Side-chain requirements of a minibinder against an archaeal NTF2 family protein

A phenylalanine on one strand of the target lies against two helices of the binder, beside a pocket that receives the binder's tail. The target is a nuclear transport factor 2 family protein from a Thermoplasmatota archaeon, and the binder is an 82-residue helical miniprotein. All structures here are modeled, and the effects on binding are computed estimates that no experiment has tested.

Target sequence: MQHTTKSETVLMAFERYIDAFNNCDLEEIKRQLNVDVEIQFNGAIASQGRDTIIPDYDSDFKIGKQVEVTRGPVIQDNGETVDVDVTLVATTPGIEVVQLDVVYKYDVSSMTQVRHIIDNVKKLSS

Starting binder sequence: SEAELFKTAVRNARQVVELFEDKGPENEERARDLERAEARLVISEADAAALNFTDEELREKKAEVEYHAEPLAKVLAKIYRV

Predicted complex (target, then binder):
């Protein structure tokens, strides 16, 4: 019987997270977010706490935002976390298309995201 | 090096300022913060180009850049976080 590695488990969770976002599955998003999740944006701590950011996901769903992985995922086990390094293209119909780099840091014991590190946001069209 | 860390902080803050300018007047108070942050970025880039600062001075200028960029980054993260 094959054992699933930490990296394989995190990759599967991340794929479910992206599918959940694109299907407006807020319950799966909540399940994957650590209660103390931290959002970093261009080197700044921008937000802390799952309850603080959940309304923003709901807003994304209402405007029809969709996301596609265009680079990676690159998985890296750093001992403390397993990191998912991606480039995403986020499309908000009728509004904009943006590209961004994100590192999602997973705590494997809880299988939740403890940190999003967002960099290099670039407008592709608007 | 402290010079490279400072240049990274300035680049990060400039990207924040540029992204924020496209978000319209509903963030008018933040738009004024944006104008102040942009002005400080220009000053800080000129200072860094001179390359005459000690490491401690560069850390202080980096902290100033980050302090002024942070409120704008908070607004932008609500928009762009996925």
């Amino acid at each position: 019987m094959q054992h699933t590695t930490k990296s394989e488990t995190v990759l599967m969770a991340f794929e479910r997270y992206i599918d959940a976002f694109n299907n407006c599955d807020l319950e799966e998003i909540k399940r994957q977010l650590n209660v103390d999740v931290e959002i970093q944006f261009n080197g700044a701590i921008a937000s802390q706490g799952r309850d603080t950011i959940i309304p923003d996901y709901d807003s994304d769903f209402k405007i029809g935002k969709q996301v596609e992985v265009t680079r990676g995922p690159v998985i890296q086990d750093n001992g403390e976390t397993v990191d998912v390094d991606v480039t995403l293209v986020a499309t908000t119909p009728g509004i904009e298309v943006v590209q961004l780099d994100v590192v999602y840091k997973y705590d494997v014991s809880s299988m939740t995201q403890v940190r999003h590190i967002i960099d290099n946001v670039k407008k592709l069209s608007s | 090096s402290e010079a490279e860390l400072f240049k990274t902080a300035v680049r990060n803050a400039r990207q924040v300022v540029e992204l924020f300018e496209d978000k319209g007047p509903e963030n008018e108070e933040r738009a004024r913060d944006l104008e102040r942050a942009e002005a400080r970025l220009v000053i800080s880039e000129a200072d860094a180009a001179a390359l005459n600062f000690t490491d401690e001075e560069l850390r202080e200028k980096k902290a100033e850049v980050e302090y002024h960029a942070e409120p704008l980054a908070k607004v932008l993260a609500k928009i762009y976080r996925v």

That phenylalanine is Phe41, covered by Val16 and Leu19 of the binder's first helix and Ala73, Leu76, Ala77 and Tyr80 of its third. Each round makes replacements in the incumbent, the best binder so far, and is compared with it.

When the first round puts lysine 74 to isoleucine, leucine 76 to isoleucine and valine 82 to glutamate into the binder, predicted affinity falls sharply. The third-helix isoleucines keep their respective target partners, Ala46 and Phe41, although binder Ala73 and Tyr80 lose Phe41. The terminal glutamate gains a salt bridge to target Lys65 but loses Phe21 and lies near the like-charged Asp60. Placing a charge in this largely hydrophobic pocket is plausibly costly.

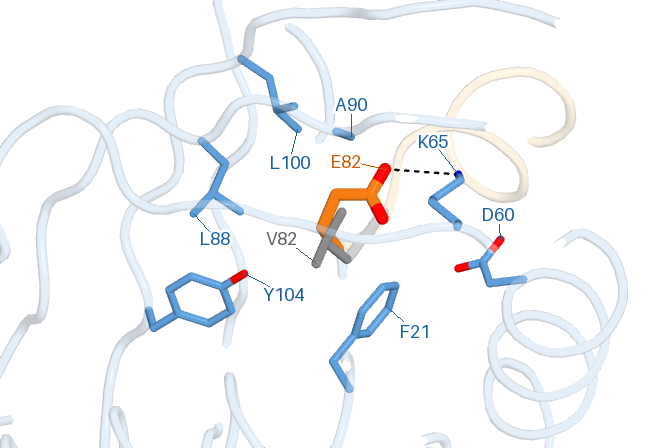
Valine 82 to glutamate near target Phe21, Asp60 and Lys65, with the old side chain gray, the new one orange and target residues blue. Dashes in these pictures mark polar contacts in a single prediction; a bond that most other predictions lack is treated as absent in the text.

In round two, alanine 77 to valine, isoleucine 79 to leucine and tyrosine 80 to glutamine make for a much worse predicted binder. No reliable bound arrangement emerges. In the incumbent, Ala77 rests on target Phe41, the backbone of Ile79 bonds to target Lys65, and Tyr80 spans target Phe41, Val98 and Val121. Glutamine would cover that nonpolar patch poorly, though its share of the loss is unknown.

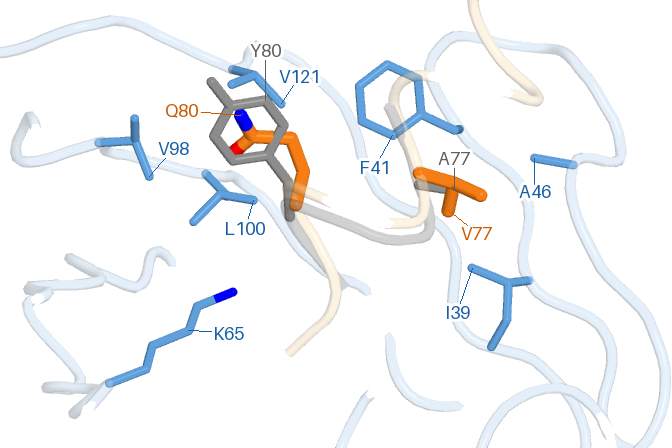
Tyrosine 80 to glutamine and alanine 77 to valine, with target Phe41, Val98 and Val121.

When leucine 19 to phenylalanine and lysine 74 to arginine are applied in round three, binding is expected to weaken. Arginine keeps the contact with target Ala46. The new ring on the first helix leaves target Phe41 and lies along Val121, Lys122 and Lys123, while binder Asn12 and Gln15 lose their hydrogen bonds to target Asn42. It may fit the space less well than leucine.

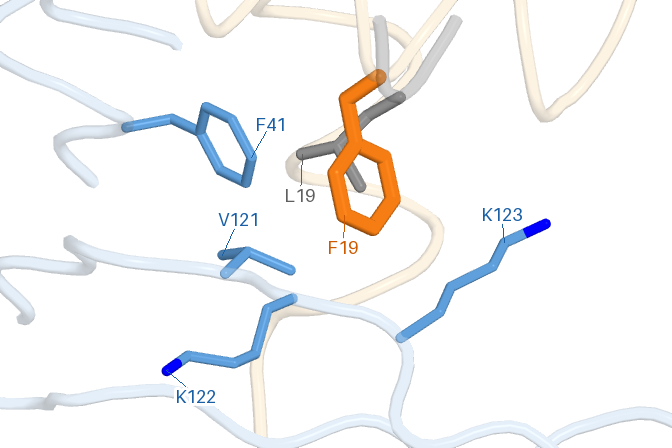
Leucine 19 to phenylalanine, with target Phe41, Val121, Lys122 and Lys123.

If glutamine 15 to glutamate and leucine 19 to glutamine were made, as in round four, modeled binding would probably be severely compromised. Glu15 only grazes target Asn42, and the backbone hydrogen bond from binder Asn12 also disappears. Gln19 still meets target Phe41 but trades packing on Val121 for a bond to its backbone, apparently a poor exchange.

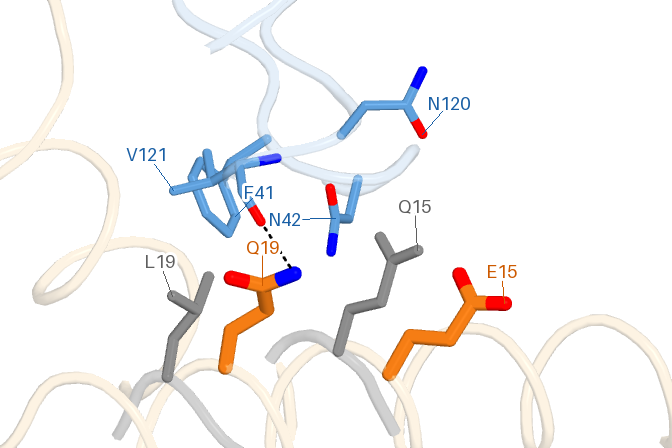
Leucine 19 to glutamine and glutamine 15 to glutamate, with target Phe41, Asn42 and Val121.

Due to tyrosine 80 to proline, arginine 81 to lysine and valine 82 to serine in round five, the predicted interaction is badly undermined. The complex cannot be modeled with confidence. Arg81 ordinarily lies across target Ile53, Asp56 and Tyr57 and pairs with Asp60. Lysine retains the charge without the broad guanidinium group, while the other replacements remove an aromatic ring and a hydrophobic pocket filler.

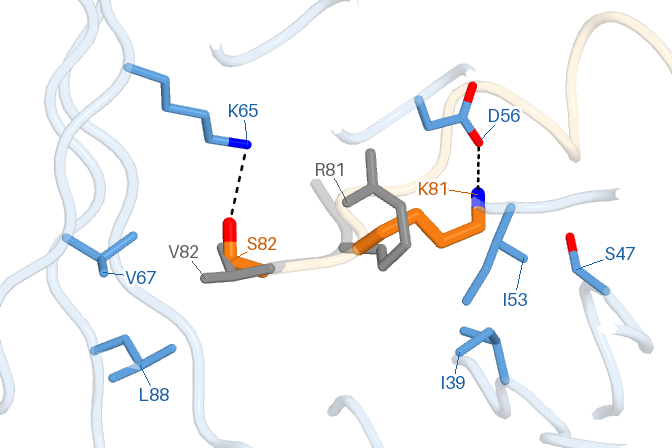
Arginine 81 to lysine and valine 82 to serine, with target Ile53, Asp56, Val67 and Leu88.

With asparagine 12 to aspartate, glutamine 15 to asparagine and isoleucine 79 to proline in place, round six is predicted to engage the target far worse than the incumbent. Its placement is uncertain. The first two replacements alter the amides facing target Asn42, and proline could distort the helical backbone that bonds to target Lys65.

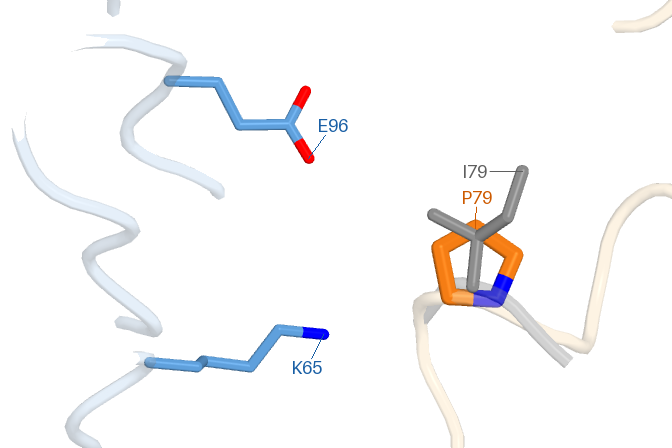
Isoleucine 79 to proline, with target Lys65 and Glu96.

Round seven introduces leucine 76 to glutamine and lysine 78 to glycine, and computed affinity drops steeply. Gln76 still touches target Phe41, but binder Ala73 and Ala77 no longer do. Glycine gives up the salt bridge to target Asp56, which binder Arg81 takes over. A polar group against the ring and a more flexible third helix may both contribute.

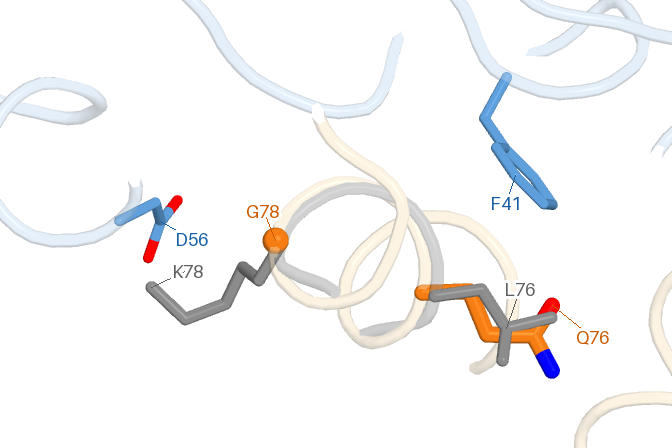
Lysine 78 to glycine and leucine 76 to glutamine, with target Phe41 and Asp56.

Asparagine 12 to phenylalanine, alanine 73 to serine and lysine 74 to leucine, in round eight, yield a far poorer binder by prediction. No dependable complex is found. The incumbent's contacts suggest two difficulties: a bulky ring replaces the amide beside target Asn42, and a hydroxyl is brought against target Phe41. Any effect of leucine beside target Ala46 cannot be separated out.

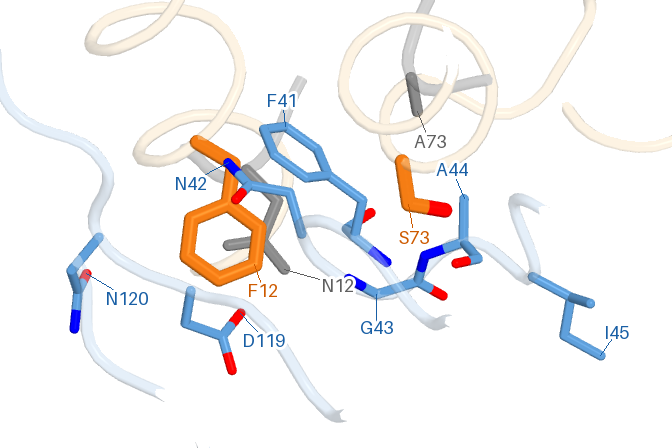
Asparagine 12 to phenylalanine and alanine 73 to serine, laid onto the earlier design's pose, with target Phe41 and Asn42.

Once round nine applies leucine 19 to tyrosine and arginine 81 to tryptophan, predicted binding weakens greatly. The model settles on no convincing placement. Tyrosine may share the difficulty of phenylalanine at binder position 19, and tryptophan cannot reproduce the salt bridge to target Asp60.

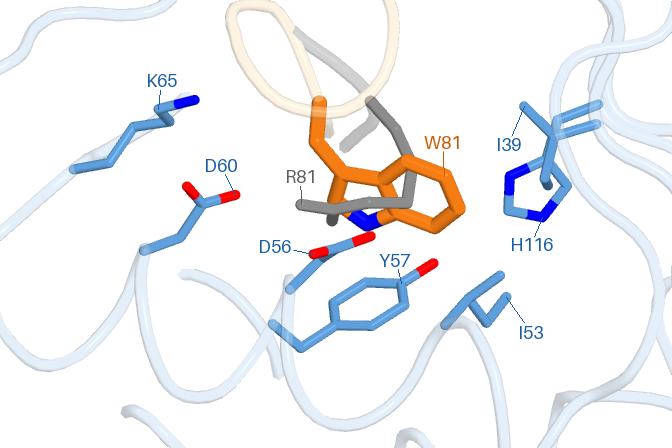
Arginine 81 to tryptophan, with target Ile53, Asp56, Tyr57 and Asp60.

Were glutamine 15 to serine and valine 82 to proline adopted from round ten, modeled binding would probably suffer heavily. Serine still bonds to target Asn42. Proline keeps the backbone bonds to target Tyr17 and Tyr104 and the packing on Phe21, Val67 and Leu88, and adds Leu100. Binder Asn12 loses its backbone bond to target Asn42, but the contacts do not explain so large a decline.

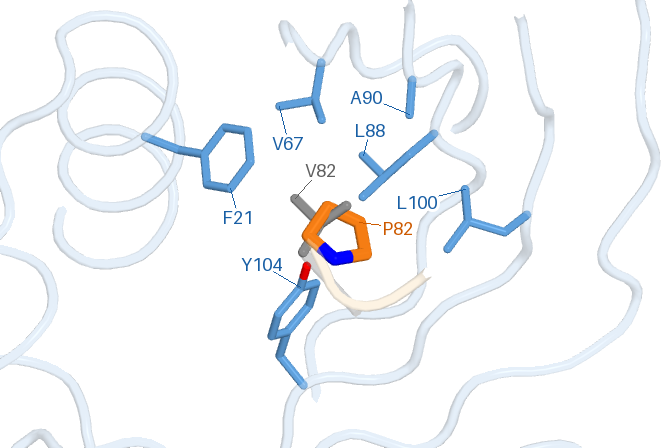
Valine 82 to proline, with target Phe21, Val67, Leu88, Leu100 and Tyr104.

Owing to valine 42 to alanine and alanine 69 to leucine in round eleven, the predicted interaction is reinforced. Binder position 42, on the second helix, has no stable target contact before or after. On the third helix, Leu69 reaches target Ala44 where alanine made no lasting contact. This added nonpolar packing is the likeliest explanation, although neither replacement is tested alone. Both pass into the new incumbent.

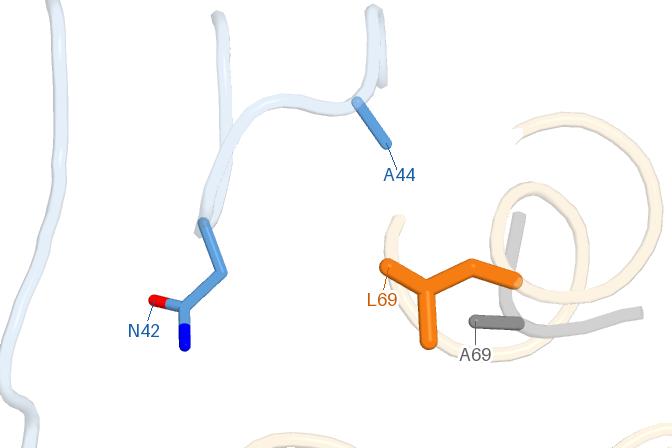
Alanine 69 to leucine, with target Asn42 and Ala44.

With glutamate 66 to tyrosine, alanine 77 to glutamate and lysine 78 to valine, round twelve is expected to engage the target less well than the incumbent. Tyr66 gains packing on target Gly43 and Ala44, and Glu77 adds Ile39, Ala46 and a hydrogen bond to Ser47. However, Glu77 approaches target Asp56 just as Val78 gives up the salt bridge to it, and binder Lys23 loses its pairing with target Glu96. The electrostatic cost seems to outweigh the wider contact.

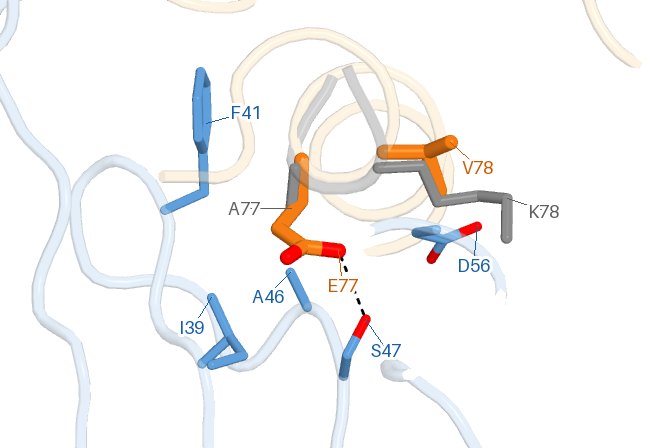
Alanine 77 to glutamate and lysine 78 to valine, with target Phe41, Ser47 and Asp56.

When alanine 73 to valine, lysine 78 to proline and tyrosine 80 to leucine enter the binder in round thirteen, estimated affinity falls a long way. No trustworthy arrangement results. Valine may crowd target Phe41, and proline removes the charge facing target Asp56 while probably disrupting the helix. Leucine would cover less than Tyr80, which in this incumbent also touches target Glu96.

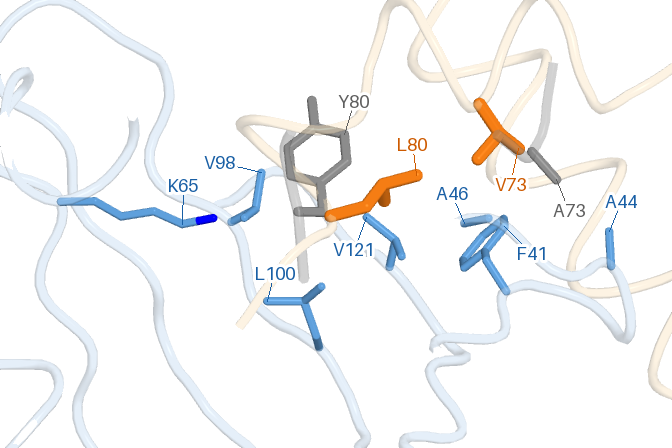
Tyrosine 80 to leucine and alanine 73 to valine, with target Phe41, Val98 and Val121.

In round fourteen, leucine 76 to glycine and valine 82 to alanine make for a much weaker modeled binder. Glycine scarcely reaches target Phe41, and binder Ala73 loses it as well. Ala82 keeps its backbone bonds and touches target Phe21, but no longer meets Val67 or Leu88. Both truncations appear to leave hydrophobic surface uncovered.

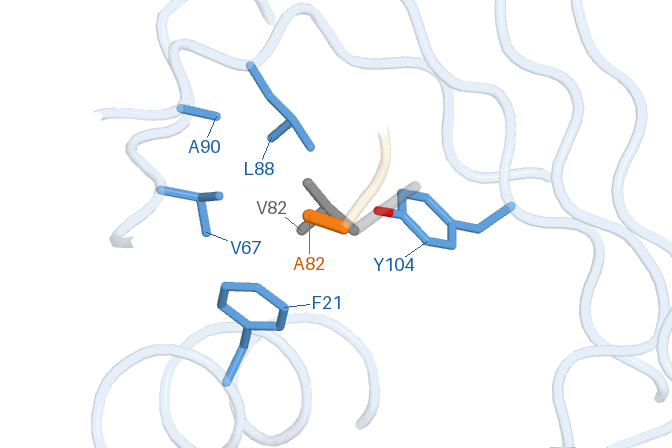
Valine 82 to alanine, with target Phe21, Val67 and Leu88.

When round fifteen applies glutamate 4 to alanine, alanine 13 to leucine and glutamate 70 to leucine, binding is predicted to strengthen. The two first-helix positions make no stable target contact, and Leu70, like the glutamate, only brushes target Ala44 and Ile45. Binder Gln15 gains a hydrogen bond to target Asn120, but the direct contacts explain little, and the benefit may lie in the binder's own fold. All three replacements are carried forward.

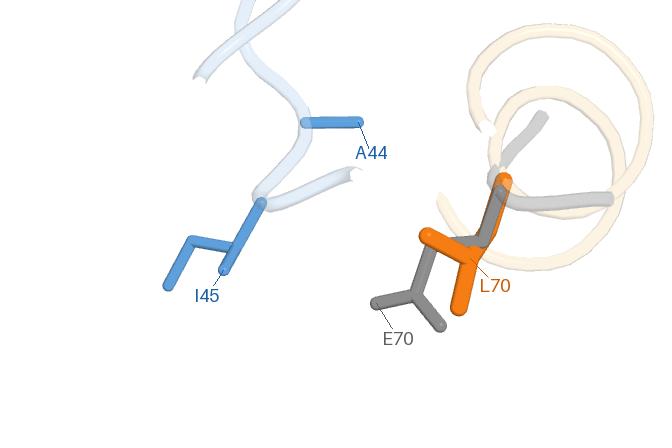
Glutamate 70 to leucine, with target Ala44 and Ile45.

If isoleucine 79 to methionine, tyrosine 80 to valine and arginine 81 to leucine were made, as in round sixteen, predicted binding would probably be compromised. Methionine preserves the backbone bond to target Lys65. Val80 keeps target Phe41 and Val121 and gains Ile118, but loses Glu96 and Val98. Leu81 retains arginine's packing without its bond to the backbone of target Asp56 or its salt bridge to Asp60, suggesting that nonpolar bulk alone is insufficient.

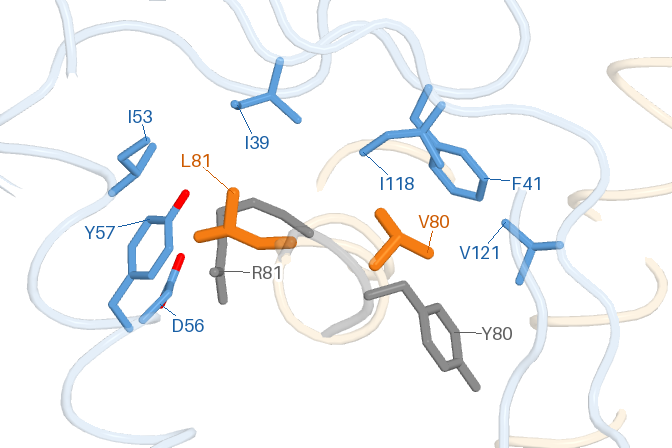
Arginine 81 to leucine and tyrosine 80 to valine, with target Phe41, Asp56, Tyr57 and Val121.

The best design overall comes from round fifteen and combines Ala4, Leu13, Ala42, Leu69 and Leu70. Its interface is modeled confidently, and it is predicted to bind far better than the starting design.

Final binder sequence: SEAALFKTAVRNLRQVVELFEDKGPENEERARDLERAEARLAISEADAAALNFTDEELREKKAEVEYHLLPLAKVLAKIYRV

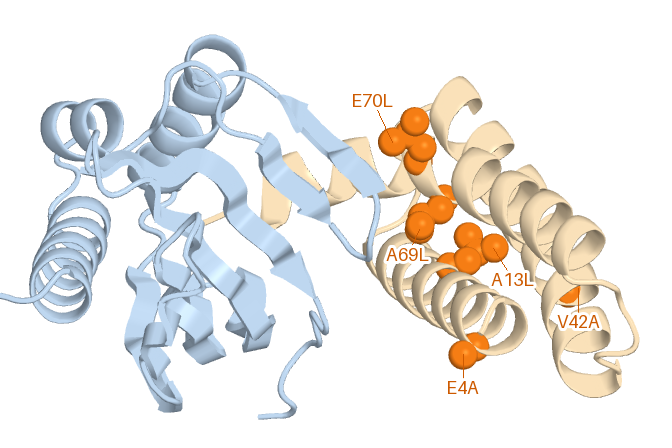
The final complex, with the target pale blue, the binder pale orange and side chains that differ from the start as orange spheres.

Since the replacements come in groups, preferences at single positions remain inferences. Around target Phe41, the predictions favor close nonpolar packing from binder Val16, Leu19 and Leu76, small alanines at 73 and 77, and the aromatic Tyr80. In the tail they favor Arg81, which combines packing with a charge for target Asp60, and Val82, which occupies the hydrophobic pocket while its backbone bonds to target Tyr17 and Tyr104. They also favor the amides Asn12 and Gln15 beside target Asn42, and Lys78 opposite target Asp56.

The predictions disfavor aromatic or polar residues at binder position 19, acids near target Asp56 and Asp60, and glycine or proline toward the binder's end. The favored designs keep the central contacts intact and change the periphery, including leucines near target Ala44.